User: The target is a carrier domain-containing protein from Nocardia: MTQSTEIDADIRDAMVDIVAGVLELDAAEISWNGDFREDYDADSLQGIQILAALERRFGIIISPERLPEMVTLASTYALVLEALAEAGGGNGAR

The starting antibody Fv, numbered sequentially along each chain, is: VH: EVQLQQSGPELVRPGASMKISCKASGYTFTDDYINWVKQSHGKNLEWIGLISPKKGSKSYNQKFKGKATLTVDKSSSTAYMELLSLTSEDSAVYYCARTGGSSSLPSNIDYWGQGTTLTVSS VL: QAVVTQESALTTSPGETVTLTCRSSTGAVTTGYYANWVQEKPDHLFTGLIGGTSNRFPGVPARFSGSLIGDKAALTITGAQTEDEAIYFCALSVPGDPVFGGGTKLTVL

Here is the predicted structure of the unmutated complex.
């Protein structure tokens, strides 16, 4: 049974704007589960640019070793949330 | 006045493929996006995907990857959806629908085609 | 996957105000869910009404308005008319791609 997924729309939209901007697409052109490389022709430089822009925008640290996890908006969103939880109060997180 | 004119109803055999057309008029075809939506009897509407006529980029609902293929012909202002390997579960009414290009996210669906009824008889 | 829920049916009378709601299984609906309202009349006639929660599309009568009420998106018809008898769908961006509700059948008697 599929679990409901809570969405922080402000974080989602900021992330989507960054990804779309680096890929030179409009936000409407990127589906939630579309593959950045296979569906949108992203290259490794753009992947690095997205990672760096997310770090600046959200004040987070994302290890470059996690770049392979940044495959879709869905997986990138999960990574951003994880990094935010670690930065903002991982000590008190469940 | 924006209009999306779809091809007529189809009756097809299982295993076949078929292509639905959606001719746009009343606006600049490359300024906006075309969505495709499935309406199943007894089910909610399902978003299939979106195509940008300007860039040719395509976004698919994961459930429809491999089932649906979206294309455009700019010279005729026509969008197409091809459905592959048809089964009775594909019997539905299919719509094209426009999203305005100035939208930052894909939820401004304003104009709809009249629908194309597909019946897959087994 | 997120589930978008609407009333299955509502009945109103000409001249009355009626409100249809759209709820998400993911929690409270915000403007960031970009609620989109669509009217379906007989013979598969779909007409967009509202996008971005509250923005009426050109040509849509002023009696239709969109808003947030509590945790839900809402479509309000102020002074319903007999031609408003239709099925009304909402769609929400949850998580990002549009997800449609089951539709509300509005009867105007």
């Amino acid at each position: 049974m599929t679990q409901s997924t809570e969405i922080d729309a402000d974080i989602r939209d900021a992330m989507v704007d960054i990804v779309a901007g680096v890929l030179e697409l409009d936000a409407a052109e990127i589906s939630w589960n579309g593959d950045f490389r296979e569906d949108y022709d992203a290259d490794s430089l753009q992947g690095i640019q997205i990672l760096a822009a997310l770090e600046r925008r959200f004040g987070i640290i994302i290890s470059p070793e996690r770049l392979p996890e940044m495959v879709t908006l869905a997986s990138t969103y999960a990574l951003v949330l994880e990094a935010l939880a670690e930065a903002g109060g991982g000590n008190g997180a469940r | 006045e924006v209009q999306l004119q779809q091809s007529g109803p189809e009756l097809v055999r299982p295993g076949a493929s078929m292509k639905i057309s959606c001719k746009a008029s009343g606006y600049t075809f490359t300024d906006d996006y075309i969505n495709w939506v499935k309406q199943s009897h007894g089910k909610n509407l399902e978003w299939i995907g979106l195509i940008s006529p300007k860039k040719g980029s395509k976004s698919y609902n994961q459930k429809f990857k491999g089932k649906a293929t979206l294309t455009v012909d700019k010279s005729s202002s026509t969008a197409y959806m091809e459905l592959l390997s048809l089964t009775s579960e594909d019997s539905a009414v299919y719509y094209c629908a426009r999203t305005g290009g100035s939208s930052s996210l894909p939820s401004n669906i304003d104009y709809w085609g009249q629908g194309t009824t597909l019946t897959v008889s087994s | 996957q997120a589930v978008v829920t609407q009333e299955s049916a509502l009945t109103t009378s000409p001249g009355e105000t009626v409100t249809l709601t759209c709820r998400s299984s993911t929690g409270a609906v915000t403007t960031g869910y970009y609620a989109n309202w669509v009217q379906e009349k007989p013979d598969h006639l779909f007409t967009g009404l509202i996008g971005g929660t509250s923005n009426r599309f050109p040509g849509v009568p002023a009696r239709f308005s969109g808003s947030l009420i509590g945790d839900k998106a809402a479509l309000t018809i102020t002074g319903a008319q007999t031609e408003d008898e239709a099925i009304y769908f909402c769609a929400l961006s949850v998580p990002g791609d549009p997800v449609f509700g089951g539709g509300t059948k509005l009867t105007v008697l």

Reply: All structures and outcomes here are computed predictions, with no measurements behind them.

User: I'm thinking about VH S104D for the binder. Worth it?

Reply: Probably not; binding is predicted to fall sharply. This CDR-H3 serine only grazes target A27 and A28, and with aspartate no reliable binding pose emerges. The added negative charge may be unwelcome beside an acidic stretch of the target.

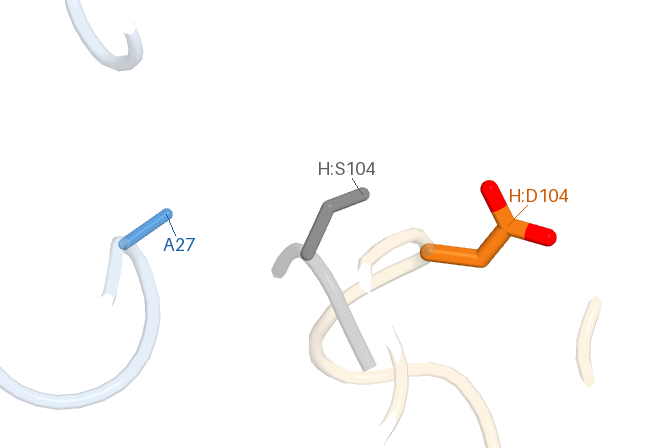
VH S104D is shown near target A27, with the old side chain gray, the new one orange and the target blue. Here and below, any dashes link polar atoms that lie close in one sampled model; the text goes by what most predictions agree on, which may be fewer bonds.

User: Is VL P95G likely to be harmful to binding?

Reply: Yes, it is predicted to be very harmful. This CDR-L3 proline rests against target I7 and W32, and its backbone hydrogen-bonds to target R12. The glycine design has no dependable pose, perhaps because it gives up both nonpolar surface and loop rigidity.

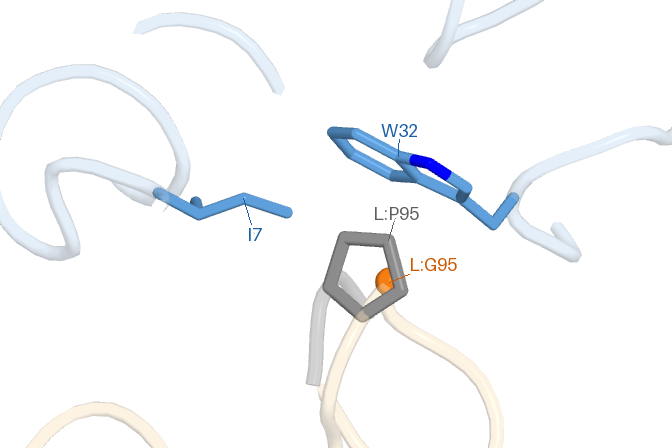
VL P95G is shown with target I7 and W32.

User: Would VH K58R/S104I hurt how this binder sticks?

Reply: Yes, it's predicted to hurt. In CDR-H2, lysine brushes target Y40, and arginine brushes both E29 and Y40. In CDR-H3, isoleucine keeps only a faint contact with target A28. These marginal contacts don't explain the drop or single out either mutation.

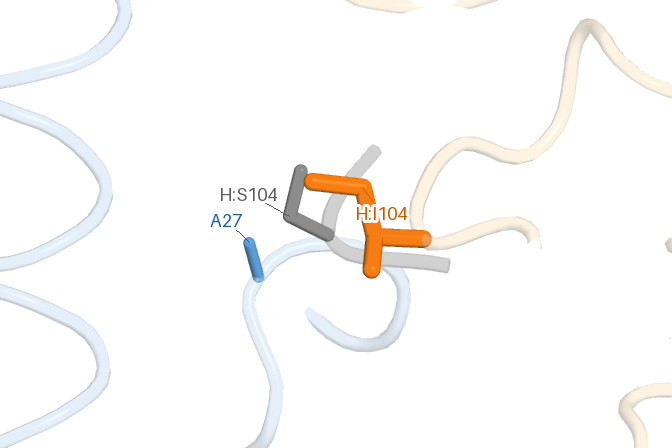
VH S104I is shown beside target A27.

User: Would you expect VL P95N to destabilise the complex?

Reply: Yes, severe destabilisation is expected. The binder can no longer be placed with confidence. Polar asparagine is probably a poor substitute for a rigid ring against hydrophobic target I7 and W32.

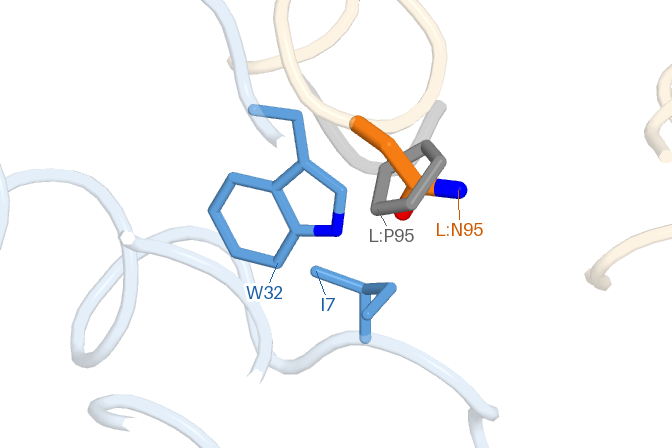
VL P95N is shown with target I7 and W32.

User: Is VH K58R/VL P95V worth making?

Reply: Probably not; a large loss of binding is predicted. No trustworthy pose remains to compare with the old contacts. The earlier proline replacements make VL P95V the suspect, but this pair doesn't isolate it.

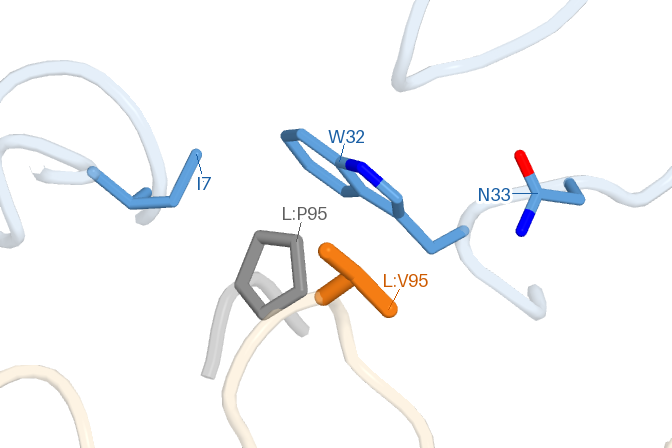
VL P95V is shown with target I7, W32 and N33.

User: Is VL G96L likely to harm binding?

Reply: No, it is predicted to be beneficial, and this design becomes the current lead. The CDR-L3 glycine hardly reaches target W32, whereas leucine lies against both W32 and R12, plausibly covering the aromatic ring and the arginine's hydrocarbon stem. Elsewhere, VH S59 trades a hydrogen bond to the target E29 backbone for contact with I30, and VL D97 loses its packing against target W32.

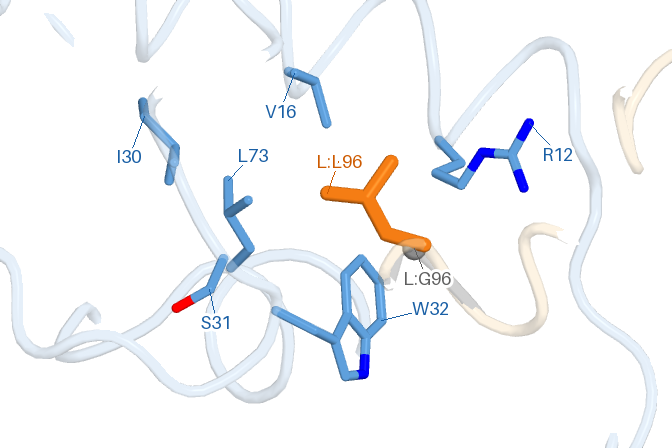
VL G96L is shown among target R12, V16, I30, S31, W32 and L73.

User: Would VL T26S/P95V hurt the current lead?

Reply: Yes, weaker binding is predicted. VL position 26, in CDR-L1, only skims the target with either residue. Valine meets target R12 and W32 but lacks proline's I7 contact and backbone bond to R12. The binder shifts, and VH S59 and Y60 lose contacts with target S31.

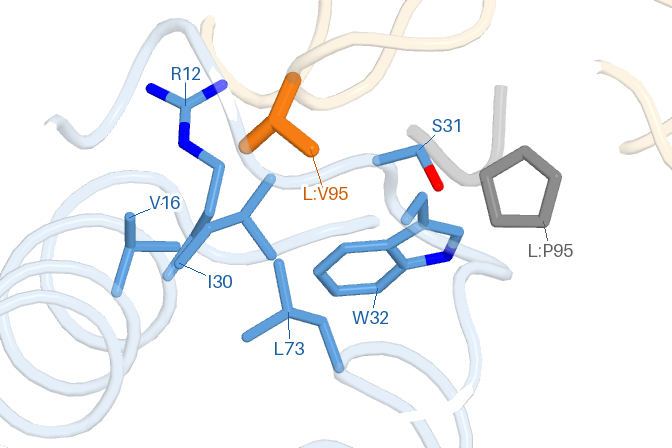
VL P95V is shown near target R12, I30, S31 and W32, with the old binder laid onto the new pose.

User: Would you expect VH Y33F to destabilise the complex?

Reply: Yes, the complex is predicted to be less stable. This CDR-H1 tyrosine sits against target D26, A28 and E29 and hydrogen-bonds to D26. Phenylalanine keeps the packing without the bond, which may leave a bulky ring beside the carboxylates with nothing to satisfy them.

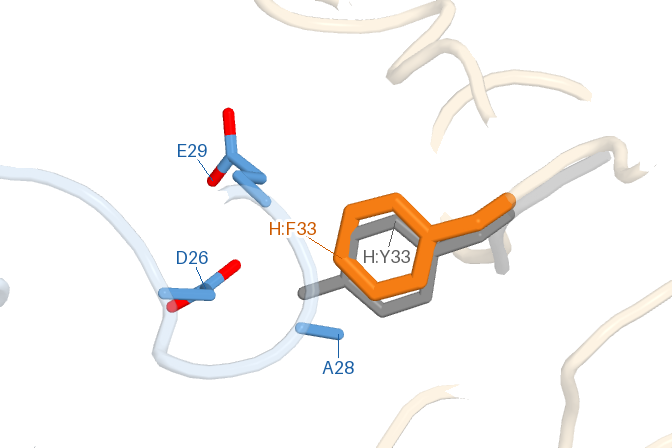
VH Y33F is shown with target D26, A28 and E29.

User: I'm considering VL Y33R/P95E. Worth it?

Reply: Probably not; predicted binding drops steeply. The CDR-L1 tyrosine has only a glancing contact with target E6, and the new design has no reliable pose. A charged glutamate beside target I7 and W32 seems the likelier cause, though the arginine may contribute.

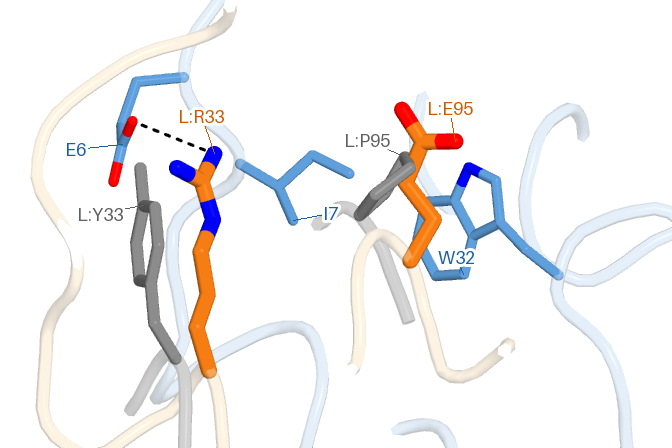
VL Y33R/P95E is shown with target E6, I7 and W32.

User: Is VL Y34F/D97T likely to be harmful?

Reply: Yes, the predicted harm is large. In the current lead, VL Y34 in CDR-L1 hydrogen-bonds to target D13, while VL D97 in CDR-L3 touches target S31 and bonds to the W32 backbone. Phenylalanine lacks the hydroxyl and threonine the carboxylate, so either could matter, but the new pose is too uncertain to tell.

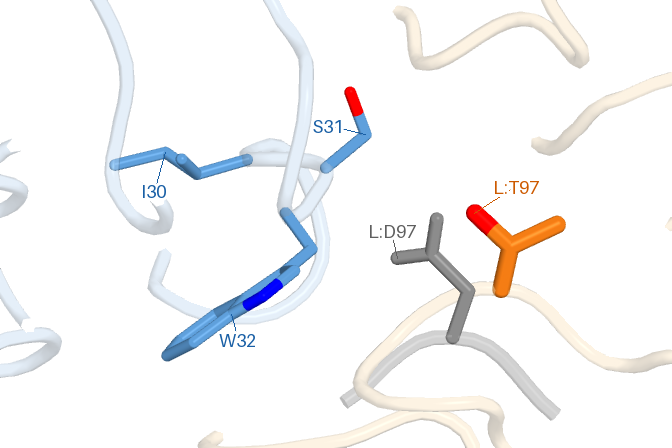
VL D97T is shown with target I30, S31 and W32.

User: Would VL P95V alone hurt binding?

Reply: Yes, it's predicted to hurt. Valine contacts target R12, S31 and W32, but the I7 contact and backbone bond to R12 disappear. The binder shifts, with the same changes elsewhere as in VL T26S/P95V, so the serine isn't needed for a loss. New hydrogen bonds from VH S59 to target E29 and Y40 apparently don't compensate.

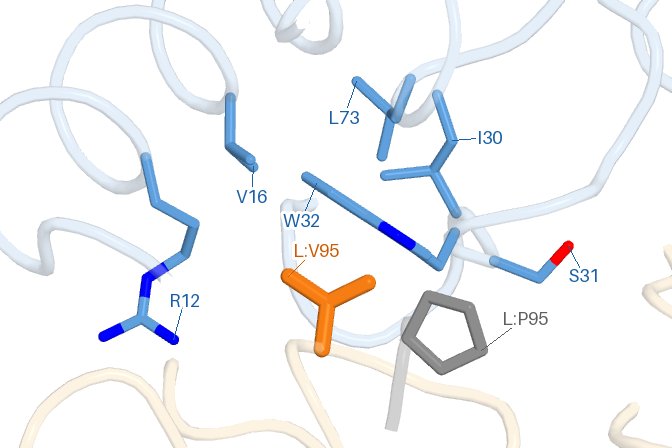
VL P95V is shown near target R12, I30, S31 and W32, with the old binder superimposed on the new pose.

User: Would you expect VH P106I/VL S93E to destabilise the complex?

Reply: Yes, it is predicted to be much less stable. VH position 106, in CDR-H3, makes no lasting target contact either way, and VL position 93, in CDR-L3, keeps its backbone bond to target R12. The contacts don't account for the loss; altered loop shape or added negative charge might.

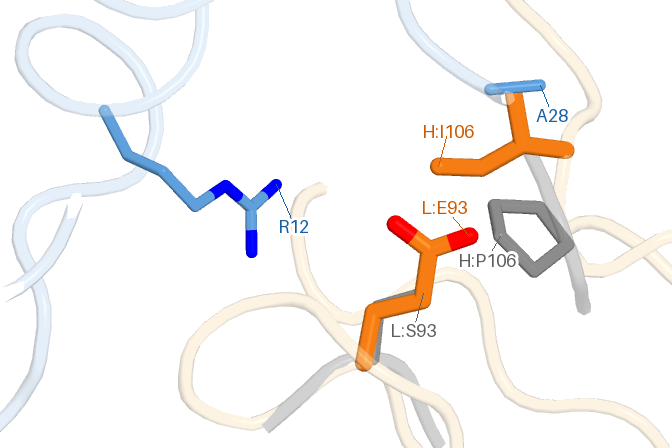
VH P106I/VL S93E is shown with target R12 and A28.

User: What about VH Y33V? Worth it?

Reply: Probably, yes. A gain in binding is predicted, and it joins VL G96L in the current lead. Valine keeps only the contact with target A28, but VH K54 now forms a salt bridge with target D26, and VH L50 meets target E29. VH S59 swaps packing for a hydrogen bond at target S31, while VH K55 loses its salt bridge to target E29. Unlike phenylalanine, the small valine may leave room for D26 to find another polar partner.

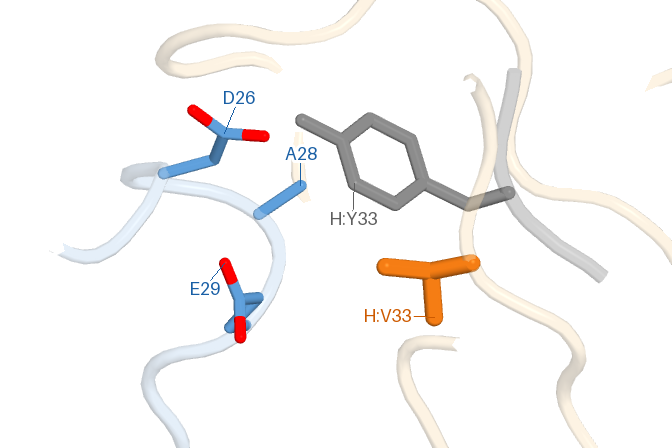
VH Y33V is shown with target D26, A28 and E29.

User: Is VH S52I likely to harm binding?

Reply: Yes, it is predicted to be harmful. This CDR-H2 serine hydrogen-bonds to target E29; isoleucine instead presses against D26, A28 and E29. VH K55 regains its salt bridge, but VH K54 loses its own, and VH V33 and L50 lose their packing. The extra bulk may crowd its neighbours away from the target.

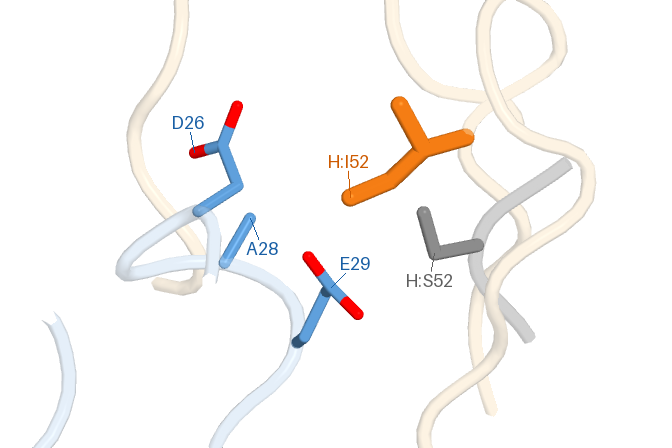
VH S52I is shown with target D26, A28 and E29.

User: Would VL P95V hurt now that VH V33 is present?

Reply: Yes, it's still predicted to hurt. This time valine preserves the packing with target I7 and W32 and the backbone bond to R12, so the contacts offer no explanation. Proline's restraint on the loop may be what matters.

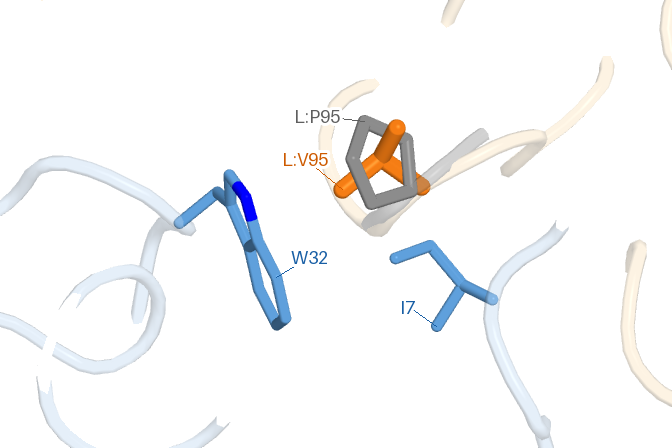
VL P95V is shown with target I7 and W32.

User: Would you expect VH L105Y to destabilise the complex?

Reply: No, predicted stability stays about the same, and the current lead is unchanged. Neither side chain at this CDR-H3 position engages the target consistently.

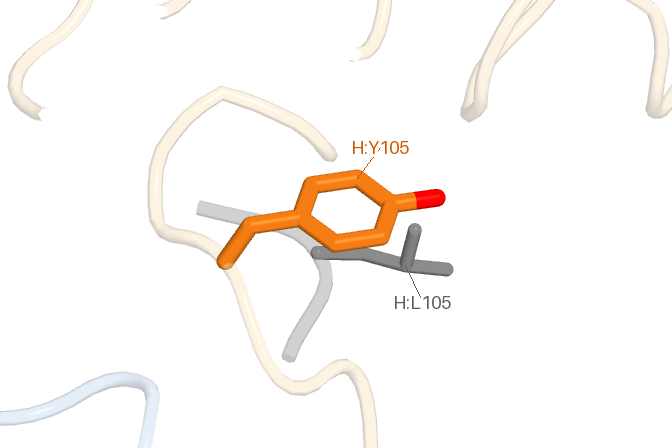
VH L105Y is shown with no target residue close enough to draw.

User: I'm thinking about VH L50K/S52G. Worth it?

Reply: Probably, yes. Binding is predicted to improve, making this the current lead. In CDR-H2, leucine only touches target E29, whereas lysine lies along E29 and S31 and hydrogen-bonds to the backbone of A28 and I30. Glycine gives up serine's bond to target E29, and VH K55 gains a salt bridge with target E24. Lysine's amino group suits backbone carbonyls, and glycine may make room, but their contributions can't be separated.

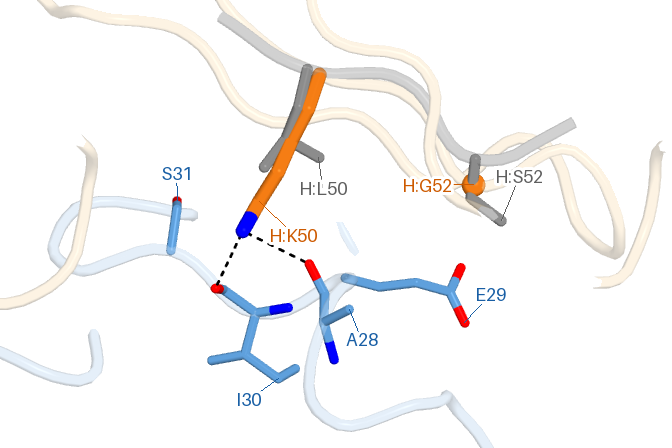
VH L50K/S52G is shown with target A28, E29, I30 and S31.

User: Is VL S93R/D97F likely to be harmful?

Reply: Yes, it is predicted to be very harmful. VL S93 now only grazes target R12, while VL D97 still contacts target S31 and the W32 backbone. No convincing pose emerges for the pair. Arginine might repel target R12, and phenylalanine's side chain cannot replace aspartate's hydrogen bond.

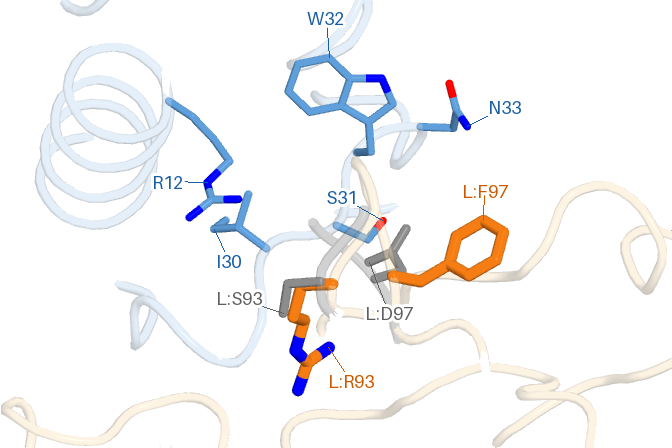
VL S93R/D97F is laid onto the earlier design's pose, beside target R12, I30, S31, W32 and N33.

User: Which design is best overall?

Reply: The one combining VH Y33V/L50K/S52G with VL G96L. It is predicted to bind far better than the start, with a confidently modelled interface: VH: EVQLQQSGPELVRPGASMKISCKASGYTFTDDVINWVKQSHGKNLEWIGKIGPKKGSKSYNQKFKGKATLTVDKSSSTAYMELLSLTSEDSAVYYCARTGGSSSLPSNIDYWGQGTTLTVSS VL: QAVVTQESALTTSPGETVTLTCRSSTGAVTTGYYANWVQEKPDHLFTGLIGGTSNRFPGVPARFSGSLIGDKAALTITGAQTEDEAIYFCALSVPLDPVFGGGTKLTVL

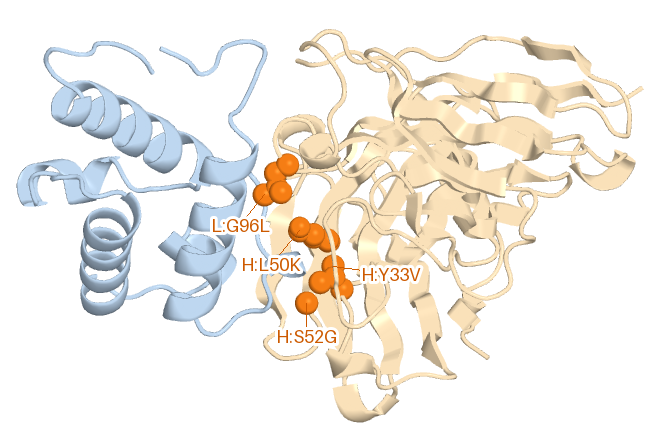
The whole final complex is shown with the target pale blue, the binder pale orange and the changed side chains as orange spheres.

User: What does this target want from a binder?

Reply: The predictions favor nonpolar packing around target W32, with proline at VL 95 also reaching target I7, and leucine at VL 96 reaching target R12 and I30. Hydrogen bonds surround this patch: VL Y34 to target D13, VL D97 to the target W32 backbone, and the VL G32 and P95 backbones to target R12.

Along the acidic target stretch from E24 to S31, they favor lysines and small residues. VH K50, paired with VH G52, bonds to the target backbone, VH K55 meets target E24, and VH V33 fits against target A28 and E29. VH S57 and S59 add hydrogen bonds to target E29, S31 and Y40.

They argue against replacing VL P95, and against phenylalanine at VH 33, isoleucine at VH 52 or aspartate at VH 104. Charged residues at VL 93 and changes to VL Y34 or D97 also look risky, though that evidence comes only from paired mutations.